Mutations in a minibinder against a DUF6314 domain-containing protein

The starting design is a 64-residue minibinder, an N-terminal loop followed by two helices, that lies across the strands and adjoining loops of a DUF6314 domain-containing protein from Rhodospirillales.

Target sequence: MKELSKASAFPVYNLLSYLQGNWALTRKVSDLRLNIPGFLRGTIEITRQPEKGGRHVLAYREEGELQFGEYKEKVFRHYQFYFPVAHSALVLFSDGKIFHKLDLRTGFFKVEHLCKEDLYRGSFCVESSNAWLSEWKVSGPSKKLILENHCQRLK

Starting binder sequence: NEGGVIEDLFGPGFERAYHRFALRHLRSLRRKLAASSDEAERAELERKIRIVEDTIRNLERQYF

Computed backbone of the complex, before any changes:
Amino acid sequence: MKELSKASAFPVYNLLSYLQGNWALTRKVSDLRLNIPGFLRGTIEITRQPEKGGRHVLAYREEGELQFGEYKEKVFRHYQFYFPVAHSALVLFSDGKIFHKLDLRTGFFKVEHLCKEDLYRGSFCVESSNAWLSEWKVSGPSKKLILENHCQRLK
Amino acid sequence: NEGGVIEDLFGPGFERAYHRFALRHLRSLRRKLAASSDEAERAELERKIRIVEDTIRNLERQYF
């Protein structure tokens, strides 16, 4: 399956409405430095929050179990999505610092974020009204990883 | 979950979990090395151990 191809992407014009809800998450981690695969199965809950500066805000809450071989650990992650307009978001960490932007009007979007010495290159692709994908390539002194995420809307 | 969220101000919140994994992986490799008498296997394990040790040192310098 050719993920992240613009030719197969599903356009999203109301990003806020698309993201809101609950999603099943699977993540494949390819560790190119240690040559060990990782997997995560979990959920994402995206809910409306009080407006900020007259603009819409979504809370992103991810929970799951990360597995590398016999190692297992519960992990979680929170973001905020700030919407200056309905079709695009500014994605923030819990402390309010900027992570990246997101705009899926073409159904596809690429981002970069430098975290200390680690460069995170992200790609997003919408498969349908009920499924989206993302990929992160991370490189730096301690890490060389590919994370492949699949998000399927829950009923 | 406040500790995990606040402490993971970076990326996908992976640094802490990855560091803990790396530490456990290192212990596993060291146990295998201690139990191995095959020279080729021992050399390969030693190579892997050095990579994991370097990874841990870099993670600790950057994040911890």
């Amino acid at each position: 399956m050719k993920e992240l191809s613009k030719a197969s992407a599903f356009p999203v014009y109301n990003l806020l409405s698309y993201l809101q809800g609950n999603w099943a998450l699977t993540r494949k981690v390819s560790d190119l430095r240690l040559n060990i695969p990782g997997f995560l199965r979990g959920t994402i809950e995206i809910t409306r929050q009080p407006e900020k500066g007259g603009r819409h805000v979504l809370a992103y809450r991810e929970e799951g179990e990360l597995q590398f071989g016999e190692y297992k650990e519960k992990v979680f992650r929170h973001y905020q999505f700030y919407f200056p307009v309905a079709h695009s978001a500014l994605v923030l960490f819990s402390d309010g610092k900027i992570f990246h932007k997101l705009d899926l009007r073409t159904g596809f979007f690429k981002v970069e974020h430098l975290c200390k010495e680690d460069l995170y290159r992200g790609s997003f692709c919408v498969e349908s009204s009920n499924a989206w994908l993302s990929e992160w390539k991370v490189s730096g002194p301690s890490k060389k990883l590919i994370l492949e995420n699949h998000c399927q809307r829950l009923k | 979950n406040e500790g995990g969220v606040i402490e993971d101000l970076f990326g996908p919140g992976f640094e802490r979990a990855y560091h803990r994994f790396a530490l456990r992986h290192l212990r596993s490799l060291r146990r295998k090395l201690a139990a191995s008498s095959d020279e080729a296997e021992r050399a390969e394990l030693e190579r892997k151990i050095r990579i994991v040790e370097d990874t841990i040192r870099n993670l600790e310098r950057q994040y911890f």

The binder's loop touches target Phe76, Arg77, Tyr120 and Leu145. Its first helix runs past target Asp31, Ile36, Phe68, Tyr71 and Lys143, and its second meets target Arg33 and the segments Cys115–Asp118 and Pro141–Ser142. All structures here are predicted, and each mutant's effect is inferred from a computed assessment of its interface, not measured. Mutations are always in the binder, and each mutant is built on and compared with the running best, initially the starting design.

F10M/R24M/L59F changes Phe10, which has no stable contact, Arg24, which rests on target Tyr71, and Leu59, which rests on target Ser142. The mutant is computed to be unfavorable. Met10 finds no partner, Met24 keeps Tyr71 and Phe59 additionally reaches target Lys143. Binder Tyr18 loses its packing against that lysine, but the cause of the decline is unclear.

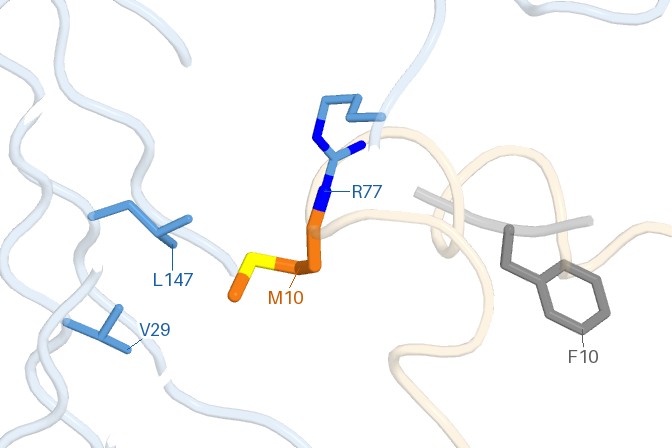
F10M near target Val29, Arg77 and Leu147, with the old binder overlaid on the new pose; old side chains are gray, new ones orange and target residues blue. In every panel, a dashed line is a polar contact in that particular model; the text goes by what most predictions agree on, which may be fewer bonds.

In Y18L/R20E/Y63L, Tyr18 starts out hydrogen-bonded to target Asp31, Arg20 paired with target Glu73, and Tyr63 hydrogen-bonded to target Cys115 and Asp118. The computed effect is strongly unfavorable, and no reliable pose emerges. Removing two aromatic rings while placing an acid near Glu73 may be responsible.

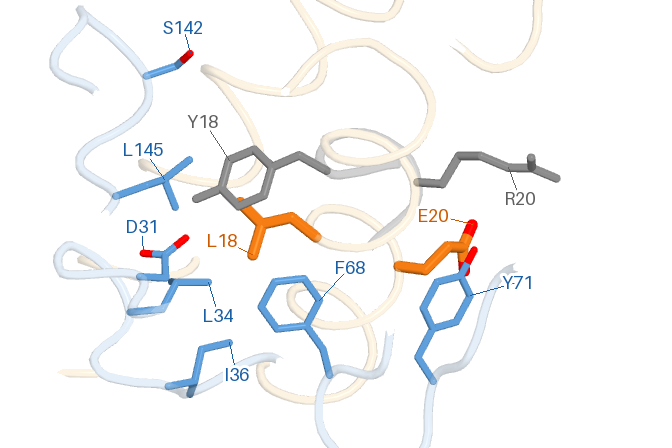
Y18L and R20E with target Asp31, Leu34, Ile36, Phe68 and Tyr71.

G11E/T55S/Q62M replaces Gly11, which grazes target Arg77 and Tyr120, Thr55, hydrogen-bonded to target Arg33, and Gln62, hydrogen-bonded to target Lys116, Asp118 and Ser142. This combination is computed to be favorable and becomes the running best. Glu11 lies against target Arg77 and Tyr79, Ser55 keeps the bond to Arg33, and Met62 packs against target Glu117 and Pro141. Added packing may outweigh the lost hydrogen bonds, though no single mutation can be credited.

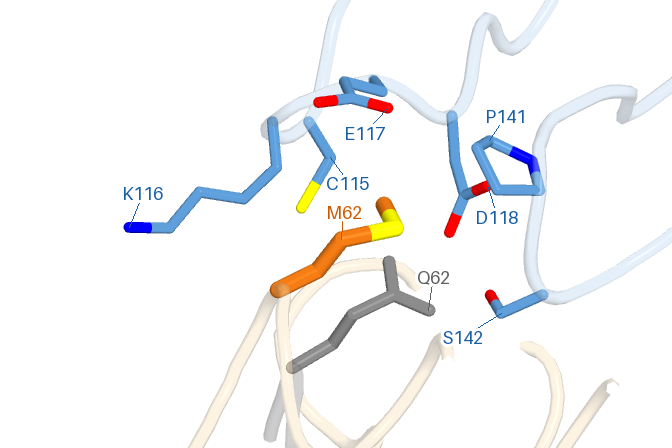
Q62M with target Lys116, Glu117, Asp118, Pro141 and Ser142.

E2T/E7W/E15Y alters three glutamates: Glu2 brushes target Phe76 and His78, Glu7 lies on Phe76, and Glu15 forms a salt bridge with target Lys143. It is computed to be highly unfavorable. Thr2 has no steady partner, Trp7 moves to His78, and Tyr15 hydrogen-bonds to target Tyr120. Binder Val5 also leaves the target's Lys74–Phe76 strand, so both the lost charge pair and a loosened loop could contribute.

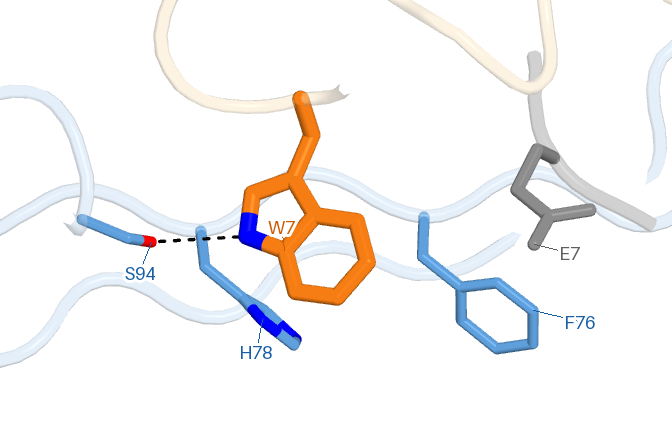
E7W with target Phe76, His78 and Ser94, the old binder overlaid on the new pose.

E15L/R61V substitutes Glu15 and Arg61, which form salt bridges with target Lys143 and Glu117, respectively. The computed result is markedly unfavorable. Neither new side chain holds a contact, the binder shifts, and its Val5 comes off the strand. The charge pairs probably help position the helices.

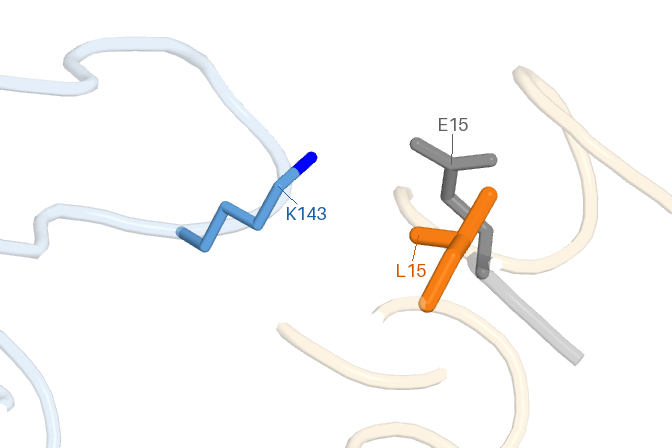
E15L with target Lys143, the old binder overlaid on the new pose.

V5A/E7N/E15K involves Val5, which sits against target Glu63 and Lys74–Phe76, Glu7 on Phe76, and Glu15, the partner of target Lys143. This mutant is computed to be very unfavorable and cannot be placed with confidence. Alanine offers the strand less surface, and Lys15 would likely repel Lys143.

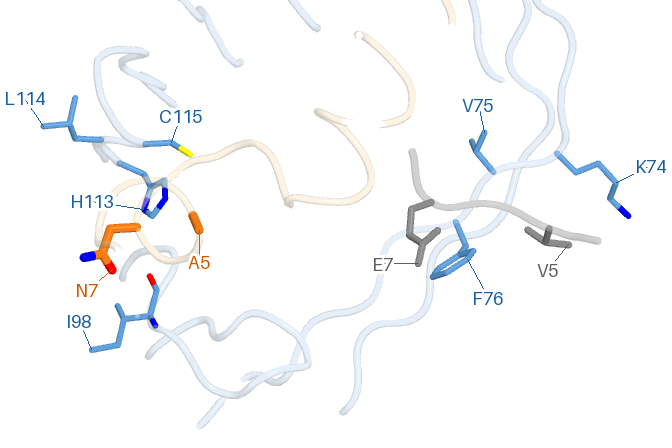
E7N and V5A with target Lys74, Val75 and Phe76, the mutant overlaid on the earlier pose.

In the running best, binder Phe10 nestles among target Val29, Leu66, Phe68 and Leu145, Lys32 skims target Glu70, and Ser55 bonds to target Arg33. Mutating them as F10I/K32Y/S55P is computed to be unfavorable. Ile10 and Tyr32 lack stable contacts, Pro55 rests on Arg33 and target Ser142, and the pose moves. Isoleucine may fill the hydrophobic patch poorly, and proline may strain the helix.

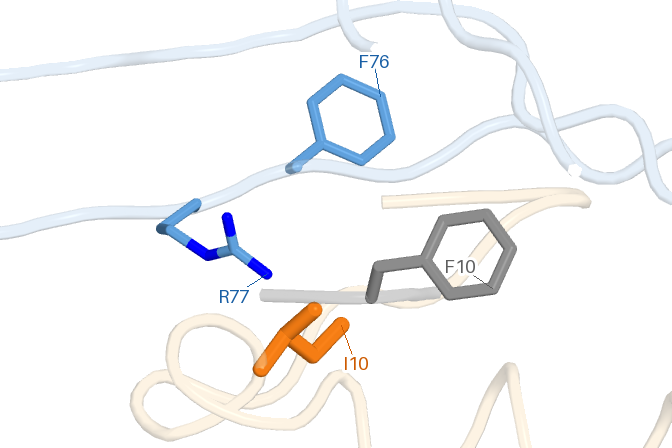
F10I with target Phe76 and Arg77, the old binder overlaid on the new pose.

F21M/L59R changes Phe21, which contacts target Ile36, Phe68 and Tyr71, and Leu59, beside target Ser142. Computation finds the pair strongly unfavorable. Met21 loses Ile36 and Arg59 hydrogen-bonds to the Ser142 backbone. The binder shifts and its Phe10 leaves target Val29, suggesting that one new bond does not offset disturbed packing.

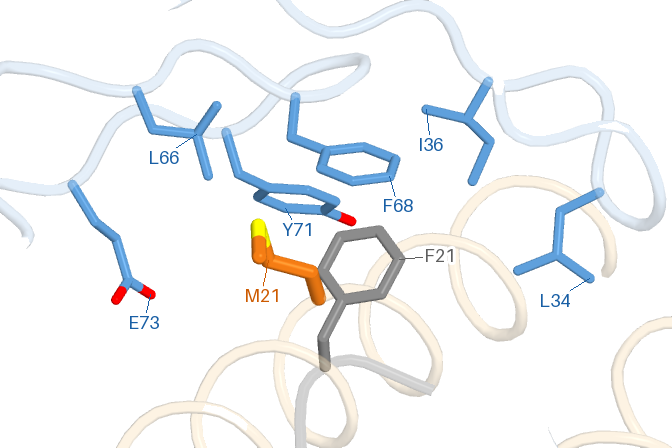
F21M with target Ile36, Leu66, Phe68 and Tyr71.

D8S/L59M again replaces Leu59 at target Ser142, together with Asp8, which forms salt bridges with target Arg27 and Arg77 and a backbone hydrogen bond with target Phe76. The computed effect is unfavorable. Met59 keeps its contact while Ser8 retains none, making loss of the acid the likelier explanation.

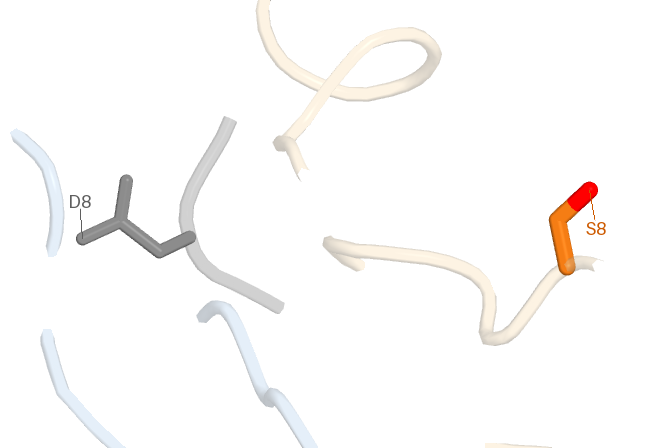
D8S, the old binder overlaid on the new pose, with no target residue near enough to draw.

F14G/R16I/Y63F changes Phe14 and Arg16, neither steadily in contact at this stage, and Tyr63, which packs on target Cys115 and Lys116 and hydrogen-bonds to Cys115 and Asp118. The mutant is computed to be favorable and is carried forward. Gly14 and Ile16 have no steady partners, Phe63 keeps the packing without the hydrogen bonds, and binder Leu9 gains target Leu66. The hydroxyl appears dispensable, but the contacts do not clearly explain the gain.

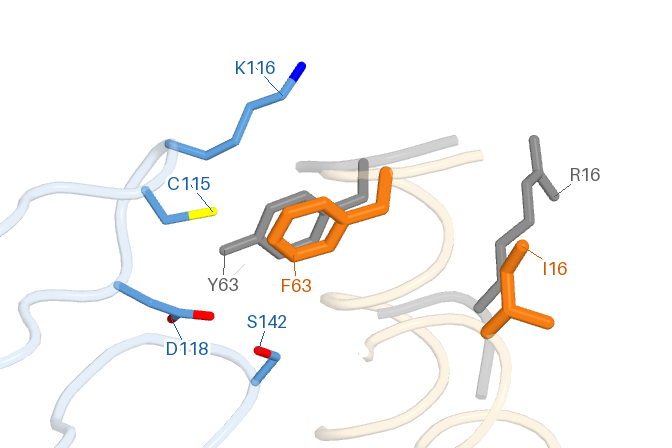
Y63F and R16I with target Cys115, Lys116, Asp118 and Ser142.

F21V/I51Q acts on Phe21, against target Ile36, Phe68 and Tyr71, and Ile51, against target Arg33. It is computed to be neutral, so the running best stands. Val21 loses Ile36, while Gln51 hydrogen-bonds to the backbone of target Leu32 and Arg33. The two effects may cancel.

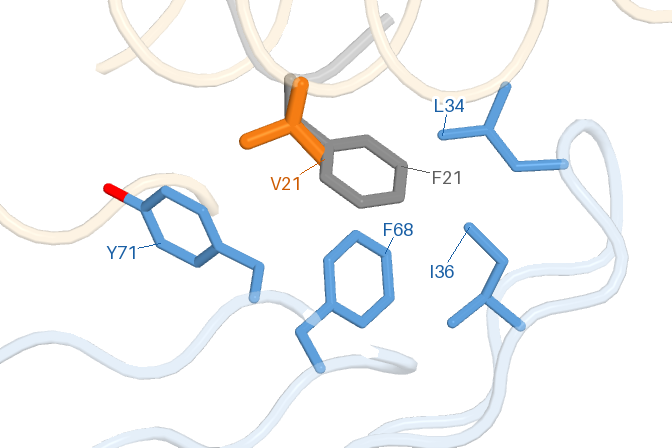
F21V with target Leu34, Ile36, Phe68 and Tyr71.

V5F/F10D/A17V replaces Val5 on the target's Lys74–Phe76 strand, Phe10 in the hydrophobic patch, now including target Leu147, and Ala17, which has no lasting contact. The computed outcome is highly unfavorable. Phe5 stays on the strand and Val17 reaches target Val75, but Asp10 ends up by target Phe93, Ser94 and the like-charged Asp95. A carboxylate probably suits the vacated patch poorly.

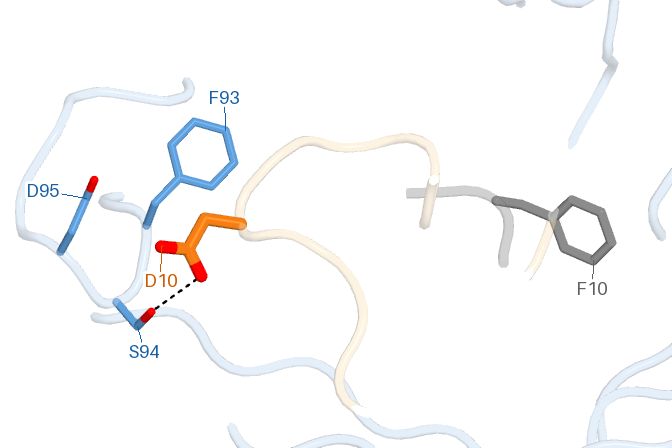
F10D with target Phe93, Ser94 and Asp95, the old binder overlaid on the new pose.

E11D/E15L/N58R changes Glu11, which touches target Arg77 and bonds to Tyr79, Glu15, paired with target Lys143, and Asn58, bonded to the target's Pro141 backbone. These mutations are computed to be strongly unfavorable, leaving no dependable pose. Loss of the Lys143 salt bridge is again a plausible contributor.

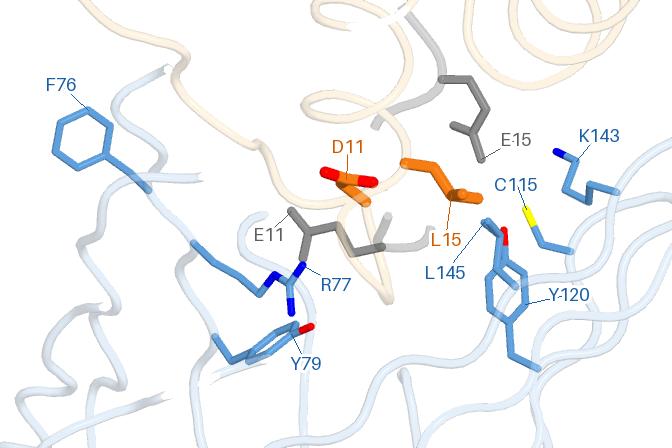
E11D and E15L with target Arg77, Tyr79, Tyr120 and Lys143.

E7I/E15D/S28A substitutes Glu7 on target Phe76, Glu15 at target Lys143, and Ser28, which has no regular partner. The set is computed to be unfavorable. Ile7 only grazes the strand, Ala28 brushes target Glu70, and Asp15 keeps the salt bridge but lies near target Asp118. Repulsion there, or binder Val5 slipping from target Lys74 and Val75, could account for the result.

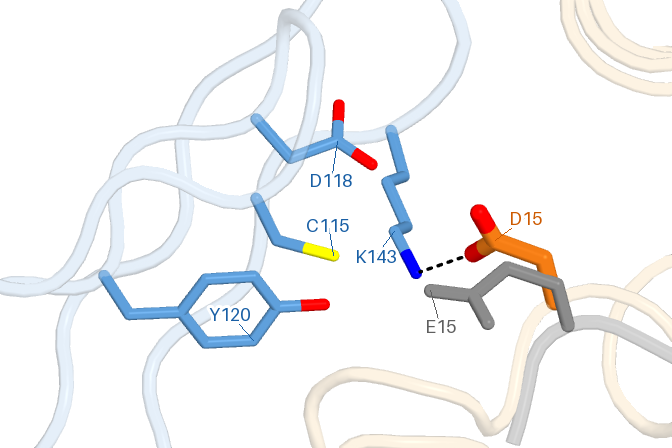
E15D with target Cys115, Asp118, Tyr120 and Lys143.

E11F/S55K replaces Glu11, at target Arg77 and Tyr79, and Ser55, now only lightly touching target Arg33, Leu34, Pro141 and Ser142. Little change is computed, and neither mutation is retained. Phe11 packs widely, reaching target Phe99, Trp136 and Leu147, and Lys55 bonds to the Ser142 backbone. These gains may be offset by Lys55 approaching Arg33 and binder Asp8 losing its salt bridge with Arg77.

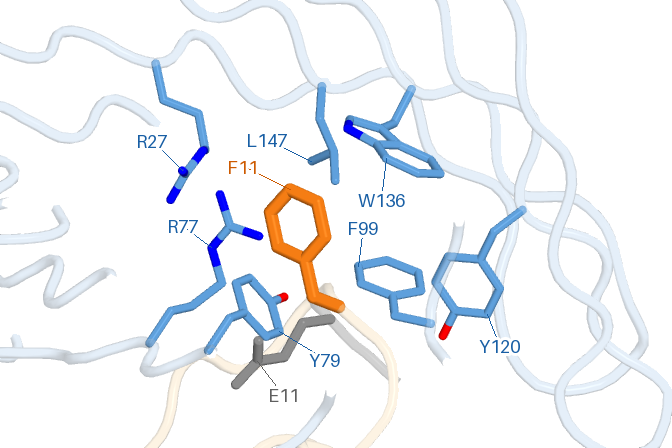
E11F with target Arg27, Arg77, Phe99, Trp136 and Leu147.

L9P/A22L changes Leu9, which lies against target Leu66, Phe68 and Tyr71, and Ala22, which makes no steady contact. Computed to be favorable, this mutant becomes the running best. Pro9 keeps only Leu66 and Leu22 skims target Leu34, while binder Glu11 and Arg24 gain salt bridges with target Arg77 and Glu73. Proline may stiffen the loop in a suitable shape, although its effect is not isolated.

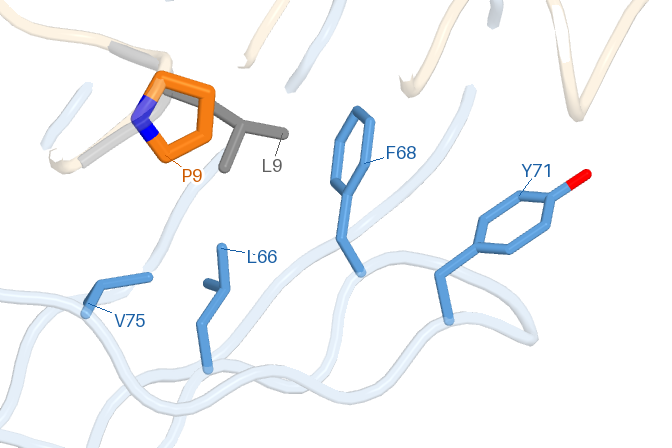
L9P with target Leu66, Phe68, Tyr71 and Val75.

G4Q/V5I/N58L alters Gly4, just touching target Lys74, Val5 on the Lys74–Phe76 strand, and Asn58, hydrogen-bonded to target Pro141. The computed effect is negligible, and the running best is kept. Gln4 remains peripheral, Ile5 adds target Glu63, and Leu58 packs on Pro141 and Ser142 without the bond. Similar size and shape probably make the latter two substitutions tolerable.

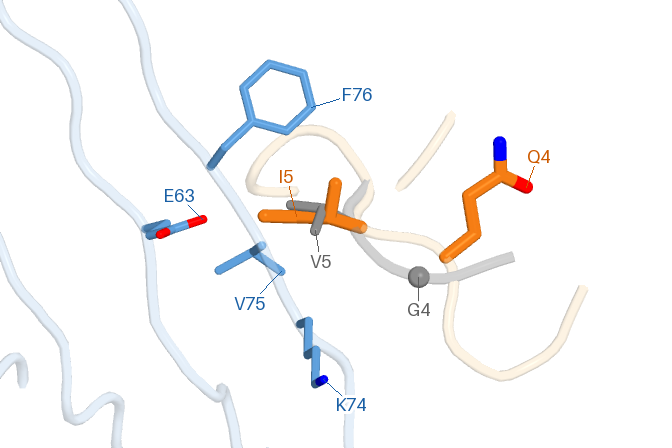
V5I and G4Q with target Glu63, Lys74, Val75 and Phe76.

F21W/H25Y replaces Phe21, on target Phe68 and Tyr71, and His25, which touches target Ile36 and hydrogen-bonds to Tyr71. The pair is computed to be unfavorable. Trp21 adds Ile36, but Tyr25 exchanges Tyr71 for target Leu34, and binder Pro9 loses target Leu66. The larger rings may crowd the neighboring loop.

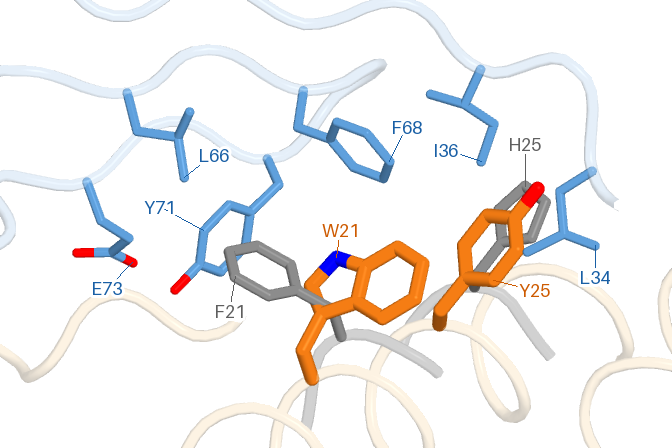
F21W and H25Y with target Leu34, Ile36, Leu66, Phe68 and Tyr71.

The best design overall combines G11E/T55S/Q62M, F14G/R16I/Y63F and L9P/A22L. It is computed to be far more favorable than the start, and its interface is predicted with confidence.

Final binder sequence: NEGGVIEDPFEPGGEIAYHRFLLRHLRSLRRKLAASSDEAERAELERKIRIVEDSIRNLERMFF

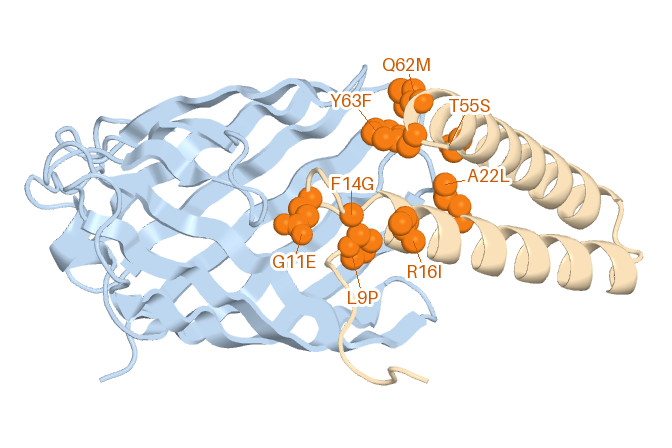
The final complex, with the target pale blue, the binder pale orange and side chains that differ from the start as orange spheres.

Because mutations came in groups, the preferences of individual positions remain inferences. The predictions favor a binder loop that pairs its backbone with the target's Lys74–Phe76 strand, with valine or isoleucine at binder position 5 and Glu7 retained. They favor Asp8 facing target Arg27 and Arg77, proline at 9, and Phe10 in the patch formed by target Val29, Leu66, Phe68, Leu145 and Leu147. Binder position 11 accepts glutamate or phenylalanine.

On the binder's helices, the predictions favor Glu15 opposite target Lys143, since every mutant replacing it fares worse, even with aspartate. They also favor keeping Tyr18 at target Asp31, phenylalanine or valine at 21 beside target Phe68 and Tyr71, and His25 bonded to Tyr71. Binder Leu59 suits target Ser142, while Arg61, Met62 and an aromatic ring at 63 suit the target's Cys115–Glu117 segment. Changes to avoid are removing the acids at binder positions 8 and 15, putting a smaller or charged residue at 10, enlarging 21 and 25 together, and any that pull the loop off the target strand.